Client: My target is an H-type lectin domain-containing protein from Roseateles, possibly just one domain of it: MKRMQRTAKAVSRRSSRAARAMLIGMLAMASLGSQTALAAAGDTGPVYLQSVGVLAVADGGHLAGNMEIEVRGGFTLPPGVVCDTRYITTLQATDADLRMFTLLTAAHLKGKSVRLRITDDPARRAFIGRCSLMWVGVDP

My starting design is this 93-residue minibinder: MRRSRIVIPVRPAGPVSREALRALRRVAELVRAAGDPNLSLRIEIDPDKLGAIPDELPPDVTLVPNRSARERGRANADRFGASSFLHVRREDA

Modelled complex:
Amino acid sequence: MKRMQRTAKAVSRRSSRAARAMLIGMLAMASLGSQTALAAAGDTGPVYLQSVGVLAVADGGHLAGNMEIEVRGGFTLPPGVVCDTRYITTLQATDADLRMFTLLTAAHLKGKSVRLRITDDPARRAFIGRCSLMWVGVDP
Amino acid sequence: MRRSRIVIPVRPAGPVSREALRALRRVAELVRAAGDPNLSLRIEIDPDKLGAIPDELPPDVTLVPNRSARERGRANADRFGASSFLHVRREDA
């Protein structure tokens, strides 16, 4: 469903208008000028993983050891969180003992859904435009 | 019975980091510990990168050549990991 309106700033139905109403909401948040130091965070609800990966060598702004997951079919952003909706990338240092990586890999191997708490906090950012993991739970 | 395959394409531009090797070893341990005869681990590697695979992987790991057509098309879809990530993917047969 792409209800609503499409727009950059001018709301125009002729440009896939339904999608633009959602974009307007996002732009309004970005244009408030408030410090995003609020570290917006939220839960994705249950999702399945398409892949779990680790960066082999430092490249293009990634640090070696960055953990990256791809969510099957993408995920819906939690309220207030602004980031890519397919990939979540987390610094190696945030998961230095591989605890989250291990839970994600085990869930992926068994085809189980996971629940994720993610943040767009720049202090936790492992890659531009992506949220990072704060917490992982594996569904039964 | 459904067969599943855990696939790790190895395409690093340089030596694989210690962090990535730890993660790769963890995946191999998890697959072995699962003990599922319908689950296998494959490491897809460019033939010219064969020496980049660490010795410490379990001996039951299957090494296969990369599927060139798939690597061209699919790597573009996963561009952030195409040249520098070790991906753990699940493929159902």

How does it sit?

Consultant: The model cannot place it on the target with confidence. All structures and outcomes here come from prediction, and none is confirmed by experiment.

Client: What if the binder takes p.Val16Asn and p.Asp78Met?

Consultant: The modelled interface deteriorates. A loop residue turns polar and a helix 2 residue loses its charge, but with neither design reliably placed, contacts cannot explain the result.

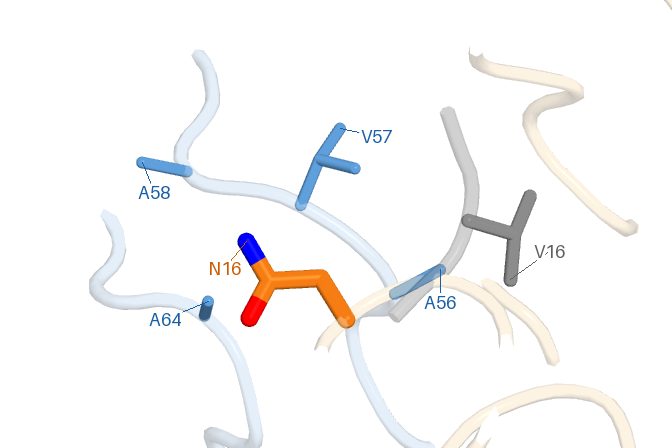
Binder p.Val16Asn near target Ala56, Val57 and Ala64, with the old binder overlaid on the new pose, the old side chain gray, the new one orange and target residues blue. Throughout, dashed lines are the polar contacts of just the one model drawn; the text follows the consensus of the predictions, so the two can differ.

Client: And p.Asp78Ser, p.Phe80Met and p.Leu86Ala?

Consultant: That design is predicted to bind worse than the start. The swaps trim side chains in helix 2 and strand 4, and the pose remains uncertain.

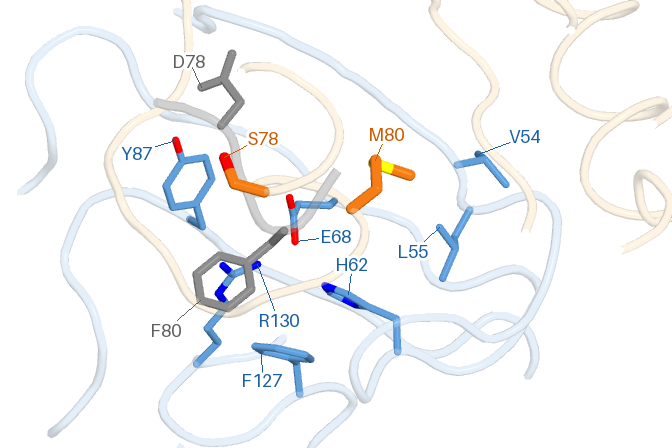
Binder p.Phe80Met and p.Asp78Ser with target Leu55, His62, Glu68 and Tyr87.

Client: How about p.Phe85Trp with p.Leu86Asp?

Consultant: The calculation disfavors it. Strand 4 gains a larger ring and a negative charge, again without a dependable pose to interpret. The start remains the running best.

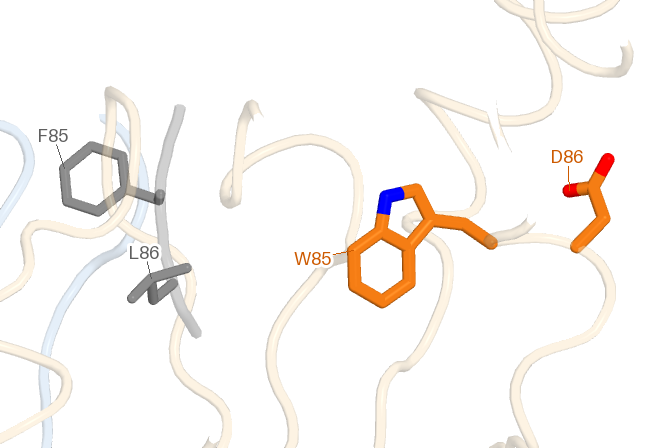
Binder p.Phe85Trp and p.Leu86Asp, with the old binder overlaid on the new pose and no target residue near enough to draw.

Client: What do p.Pro9Leu and p.Glu19Ile do?

Consultant: The modelled interface improves greatly, and both carry forward into the running best. The binder now has a defined pose, with Ile19 in helix 1 resting against target Gly65, Gln92 and Leu98. That patch plausibly suits a hydrocarbon side chain better than a carboxylate. Leu9 in strand 1 makes no consistent contact, though it could contribute through the fold.

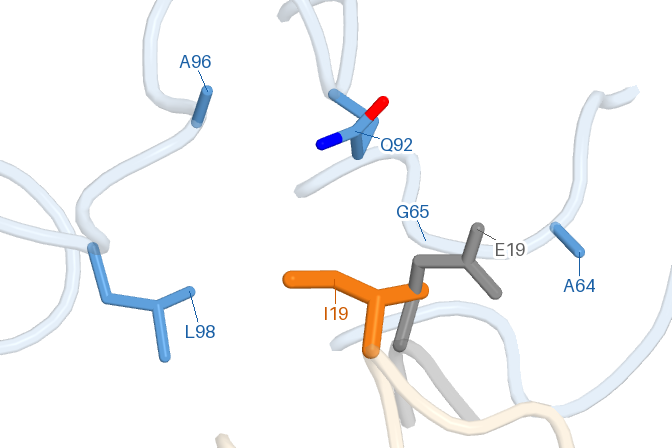
Binder p.Glu19Ile with target Gly65, Gln92 and Leu98.

Client: What about p.Ile19Arg and p.Arg22Ile?

Consultant: That is expected to be a weaker binder than the running best. Arg19 keeps the isoleucine's neighbors, reaches target Val54, and hydrogen-bonds to the backbone of target Gly65, Asp95 and Ala96. Ile22, also in helix 1, still meets target Leu98 but cannot make the old arginine's hydrogen bond to the Ala96 backbone. The new bonds may not repay that loss and the cost of burying a charge.

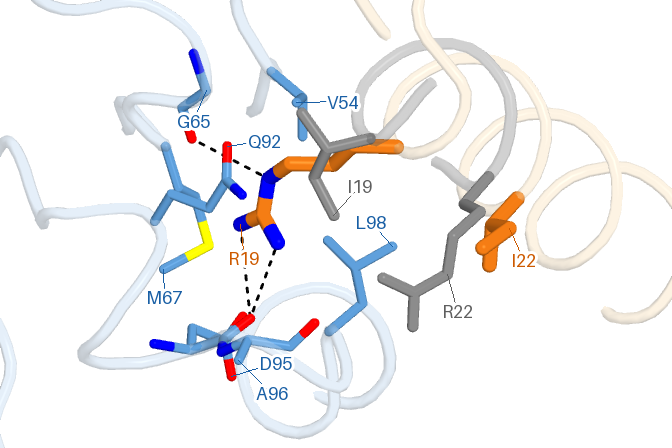
Binder p.Ile19Arg and p.Arg22Ile with target Gly65, Asp95, Ala96 and Leu98.

Client: Suppose we use p.Ser17Gln, p.Arg22Glu and p.Phe85Arg.

Consultant: The design is far less likely to bind, by the model, and its placement becomes uncertain. In the running best, the binder's loop residue Ser17 hydrogen-bonds to the target Ala56 backbone, Arg22 bonds to the target Ala96 backbone, and Phe85 lies against target Val54, Leu55 and Glu68. Lengthening the first, reversing the charge of the second or charging the third could each be responsible.

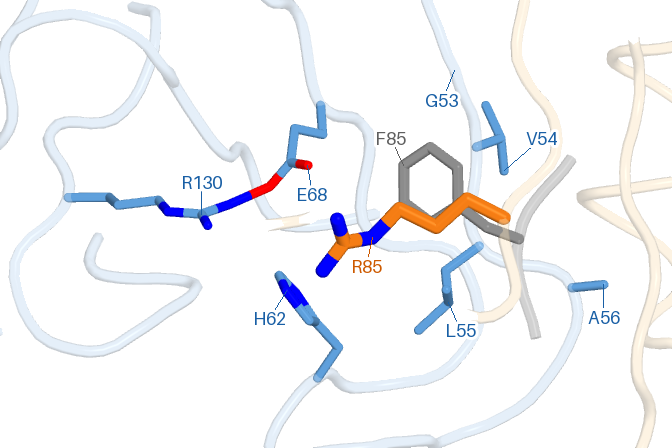
Binder p.Phe85Arg with target Val54, Leu55 and Glu68.

Client: And p.Ala34Leu with p.His87Asn?

Consultant: This design is predicted to bind better and becomes the running best. Where alanine made no lasting contact, Leu34 reaches from helix 1 to target Leu109 and Lys110, plausibly adding hydrophobic burial. In strand 4, Asn87 grazes target Val52 and Gly53 as histidine did, and now Ser51 too. Other contacts shift, including the loss of binder Arg90's bond to the target His108 backbone, so the credit stays shared.

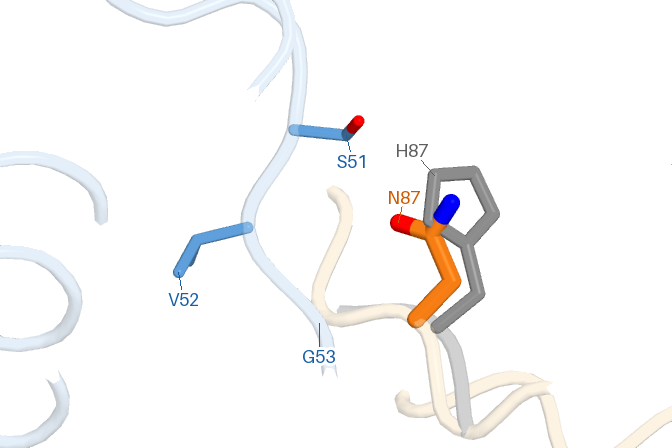
Binder p.His87Asn with target Ser51, Val52 and Gly53.

Client: What happens with p.Ile8Val and p.Phe80Arg?

Consultant: The modelled interface deteriorates. Position 8 in strand 1 has no regular target partner either way. In helix 2, Phe80 lay against target Glu68, whereas Arg80 rests on target Tyr87 without forming a salt bridge, and binder Arg79 loses its contact with that tyrosine. The new charge may simply lack a partner in this pose.

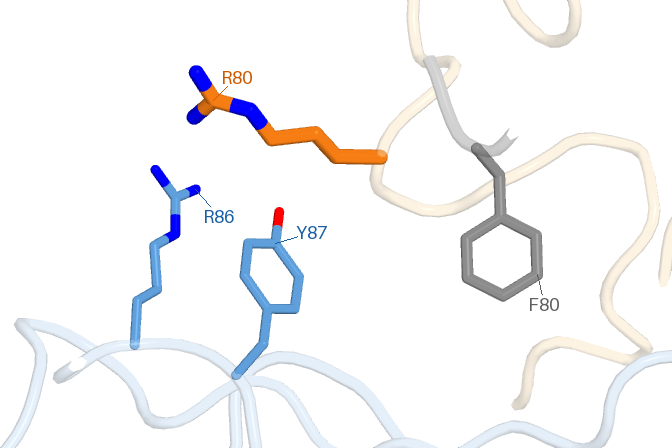
Binder p.Phe80Arg with target Arg86 and Tyr87, the old binder overlaid on the new pose.

Client: How do p.Arg22Val and p.Ala23Ile fare?

Consultant: They give what is expected to be a much weaker binder. Val22 loses the bond to the target Ala96 backbone and only brushes target Leu98. Ile23 meets the same target residues as alanine, Val54, Leu98 and Phe101, so its bulk may push helix 1 outward. Consistent with that, binder Ser17 loses its backbone pairing with target Ala56. A new salt bridge from binder Asp36 to target Lys110 does not compensate.

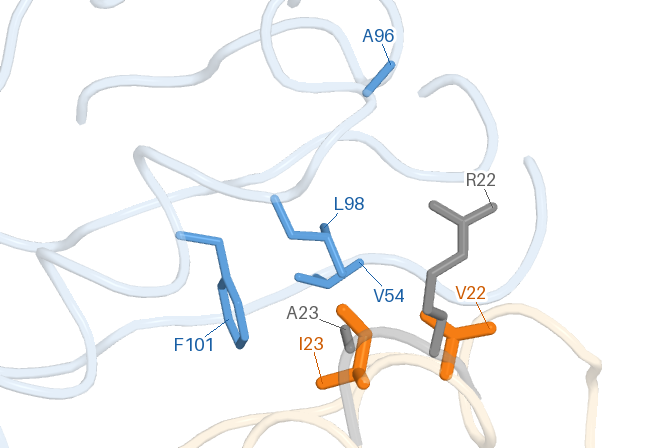
Binder p.Ala23Ile and p.Arg22Val with target Val54, Ala96, Leu98 and Phe101.

Client: What about p.Ala82Gly and p.Phe85His?

Consultant: The calculation strongly disfavors the pair. Gly82, in the loop before strand 4, loses alanine's contact with target Leu55 and just skims target Glu68 and Tyr87. His85 keeps Leu55 but leaves target Gly53, Val54 and Glu68 for Ala56, Val57 and a hydrogen bond to Asp59. I infer that a looser loop and a more polar ring cover the target strand poorly.

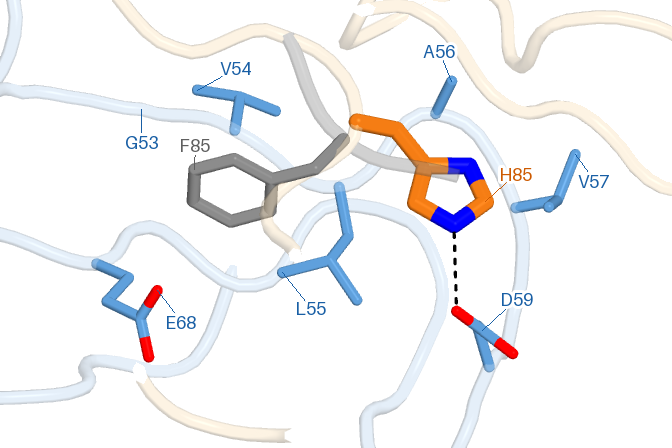
Binder p.Phe85His with target Val54, Leu55, Ala56 and Asp59.

Client: And p.Ala13Pro, p.Leu30Ile and p.Phe85Met?

Consultant: That design is predicted to bind worse. The binder's loop residue Pro13 sits more firmly on target Val57 than alanine did, and Ile30 in helix 1 keeps leucine's partners, target Thr102, Thr105 and Ala106. Met85 loses target Val54, while binder Arg26 trades its bond to the target Asp97 backbone for contact with Phe101 and Thr102. These mixed changes single out no cause.

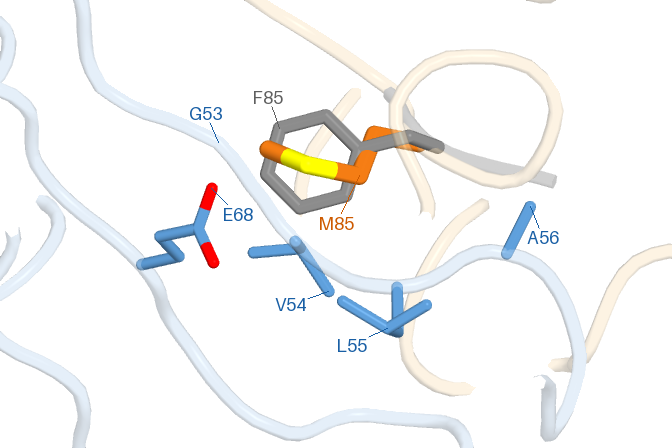
Binder p.Phe85Met with target Gly53, Val54, Leu55 and Glu68.

Client: What of p.Asp55Pro, p.Phe80Arg and p.Phe85Met?

Consultant: By the model, the design is less likely to bind. The binder's loop position 55 stays clear of the target, and Met85 retains phenylalanine's partners. Arg80 gives up target Glu68 for a glancing touch on His62, so it may again be a charge with nothing to pair with.

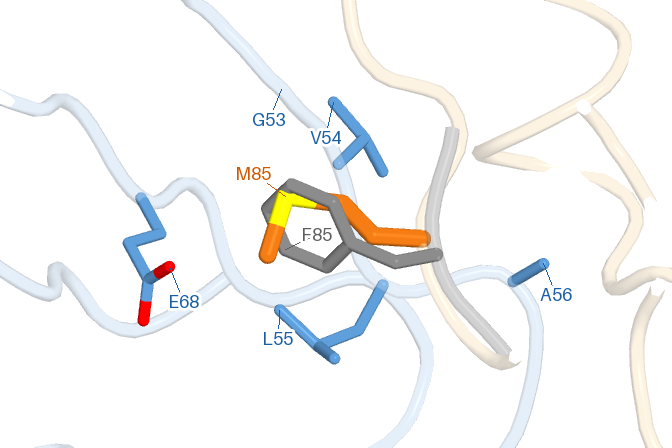
Binder p.Phe85Met beside target Gly53, Val54, Leu55 and Glu68.

Client: And p.Ile19Glu with p.Phe80Arg?

Consultant: The modelled interface deteriorates sharply. Glu19 touches target Gly65 and Gln92 but loses Ala64, returning a carboxylate to a patch that seems to prefer hydrocarbon. Arg80 leaves target Glu68 to lie against Phe127, its backbone bonding to target His62, and binder Arg79 loses a hydrogen bond to target Tyr87. The uncertainly placed start also had Glu19, which casts suspicion on it without isolating it.

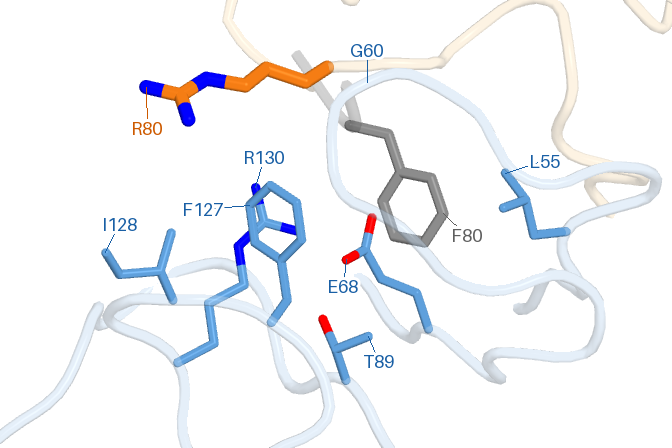
Binder p.Phe80Arg with target Glu68, Phe127 and Arg130.

Client: What do p.Leu30Ile, p.Pro65Ala and p.Phe80Arg give?

Consultant: The calculation favors this design, and all three swaps join the running best. Ile30 keeps target Thr102, Thr105 and Ala106, while position 65 in strand 3 stays away from the interface. Arg80 now forms salt bridges with target Glu68 and Glu70, hydrogen-bonds to Ser51, leans on Tyr87 and bonds through its backbone to His62. Charge pairing plausibly explains the gain, since the earlier Arg80 designs lacked it. The companion swaps may help position the arginine, but the contacts don't show how.

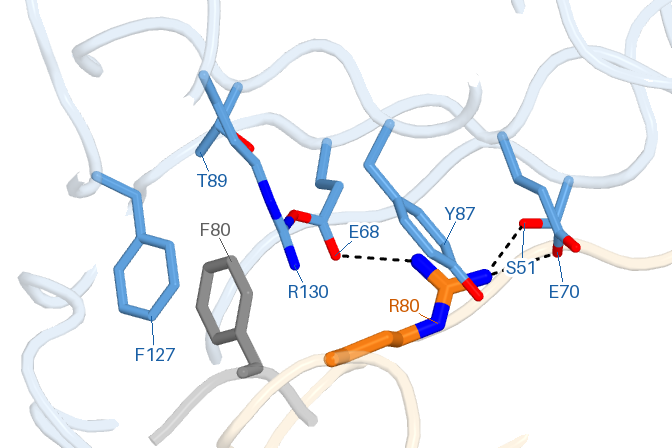
Binder p.Phe80Arg with target Ser51, Glu68, Glu70 and Tyr87.

Client: How about p.Ala23Val and p.Glu56Asp?

Consultant: The result is expected to be a weaker binder. The binder's loop position 56 has no stable target partner, and Val23 meets target Val54 and Phe101 just as alanine does. Binder Arg26 gains bonds to the target backbone, but Val16 loses contact with target Ala56 and Ser17 loses its backbone pairing there. That echoes Ile23 and suggests there is little room for branching.

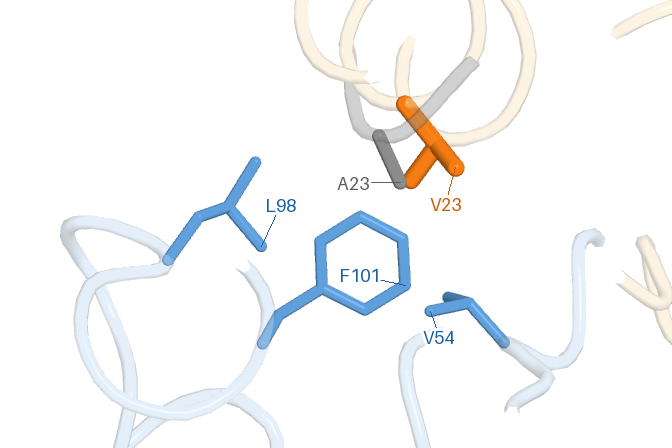
Binder p.Ala23Val with target Val54, Leu98 and Phe101.

Client: And p.Ala52Glu with p.Phe85Met?

Consultant: The modelled interface is essentially unchanged, so the running best stands. The binder's loop position 52 does not engage the target. Met85 keeps target Val54, Leu55 and Glu68 and exchanges His62 for Gly53, suggesting that a flexible hydrophobic chain can stand in for the ring.

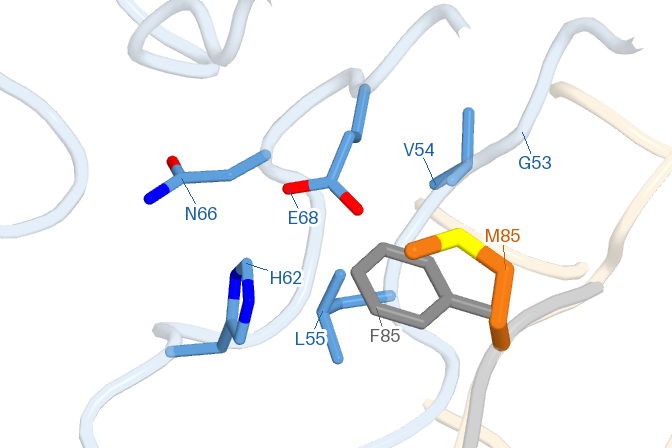
Binder p.Phe85Met with target Gly53, Val54, Leu55, His62 and Glu68.

Client: What about p.Ile8Val, p.Arg70Pro and p.Phe85Met?

Consultant: That design is predicted to bind far worse. Met85 has the same partners as in the previous design, and binder positions 8 and 70 make no persistent target contact. Yet binder Arg80 loses its backbone bond to target His62, and Ala82 and Ser83 let go of target Asp59. Proline may distort helix 2 and shift the following loop, though Val8 could also contribute.

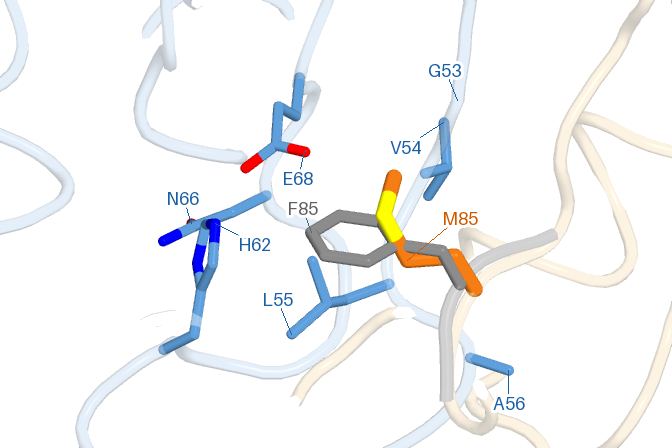
Binder p.Phe85Met with target Val54, Leu55, His62 and Glu68.

Client: Which design is best overall?

Consultant: The one combining p.Pro9Leu, p.Glu19Ile, p.Leu30Ile, p.Ala34Leu, p.Pro65Ala, p.Phe80Arg and p.His87Asn. It has a confidently modelled interface and is predicted to bind far better than the start.

Its sequence is: MRRSRIVILVRPAGPVSRIALRALRRVAEIVRALGDPNLSLRIEIDPDKLGAIPDELPPDVTLVANRSARERGRANADRRGASSFLNVRREDA

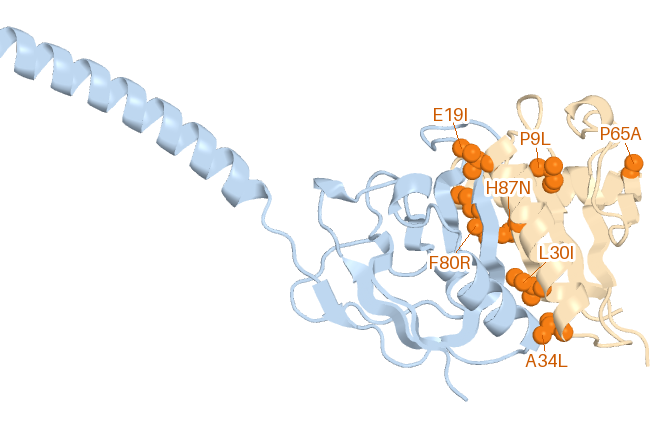
The whole final complex, with the target pale blue, the binder pale orange and side chains that differ from the start as orange spheres.

Client: So what does this target want from a binder?

Consultant: The predictions favor two main contact regions. Along binder helix 1, they favor hydrophobic side chains at 19, 27, 30 and 34, covering the target from Gly65 and Gln92 across Phe101 to Leu109. Position 23 appears to need something as small as alanine, while Arg22 and Arg26 hydrogen-bond to the target's Ala96 backbone and Thr102. Just before the helix, binder Ser17 holds the target Ala56 backbone.

In the second region, binder Ser84, Leu86 and Val88 pair backbone to backbone with target Ala56, Val54 and Val52. Position 85 suits phenylalanine, with methionine tolerated in one setting. Polar groups surround this pairing: binder Ser83 and Ser84 bond to target Asp59, Asn87 to target Ser51, and Arg89 to target Glu70. Arginine at binder position 80 is favored only in the design where it bridges to target Glu68 and Glu70.

The calculation disfavors designs with a charge at binder position 19, no arginine at 22, a branched residue at 23, histidine or arginine at 85, or proline at 70 in helix 2. Every swap comes with companions, so these are inferred preferences, and whether any design really binds remains unknown.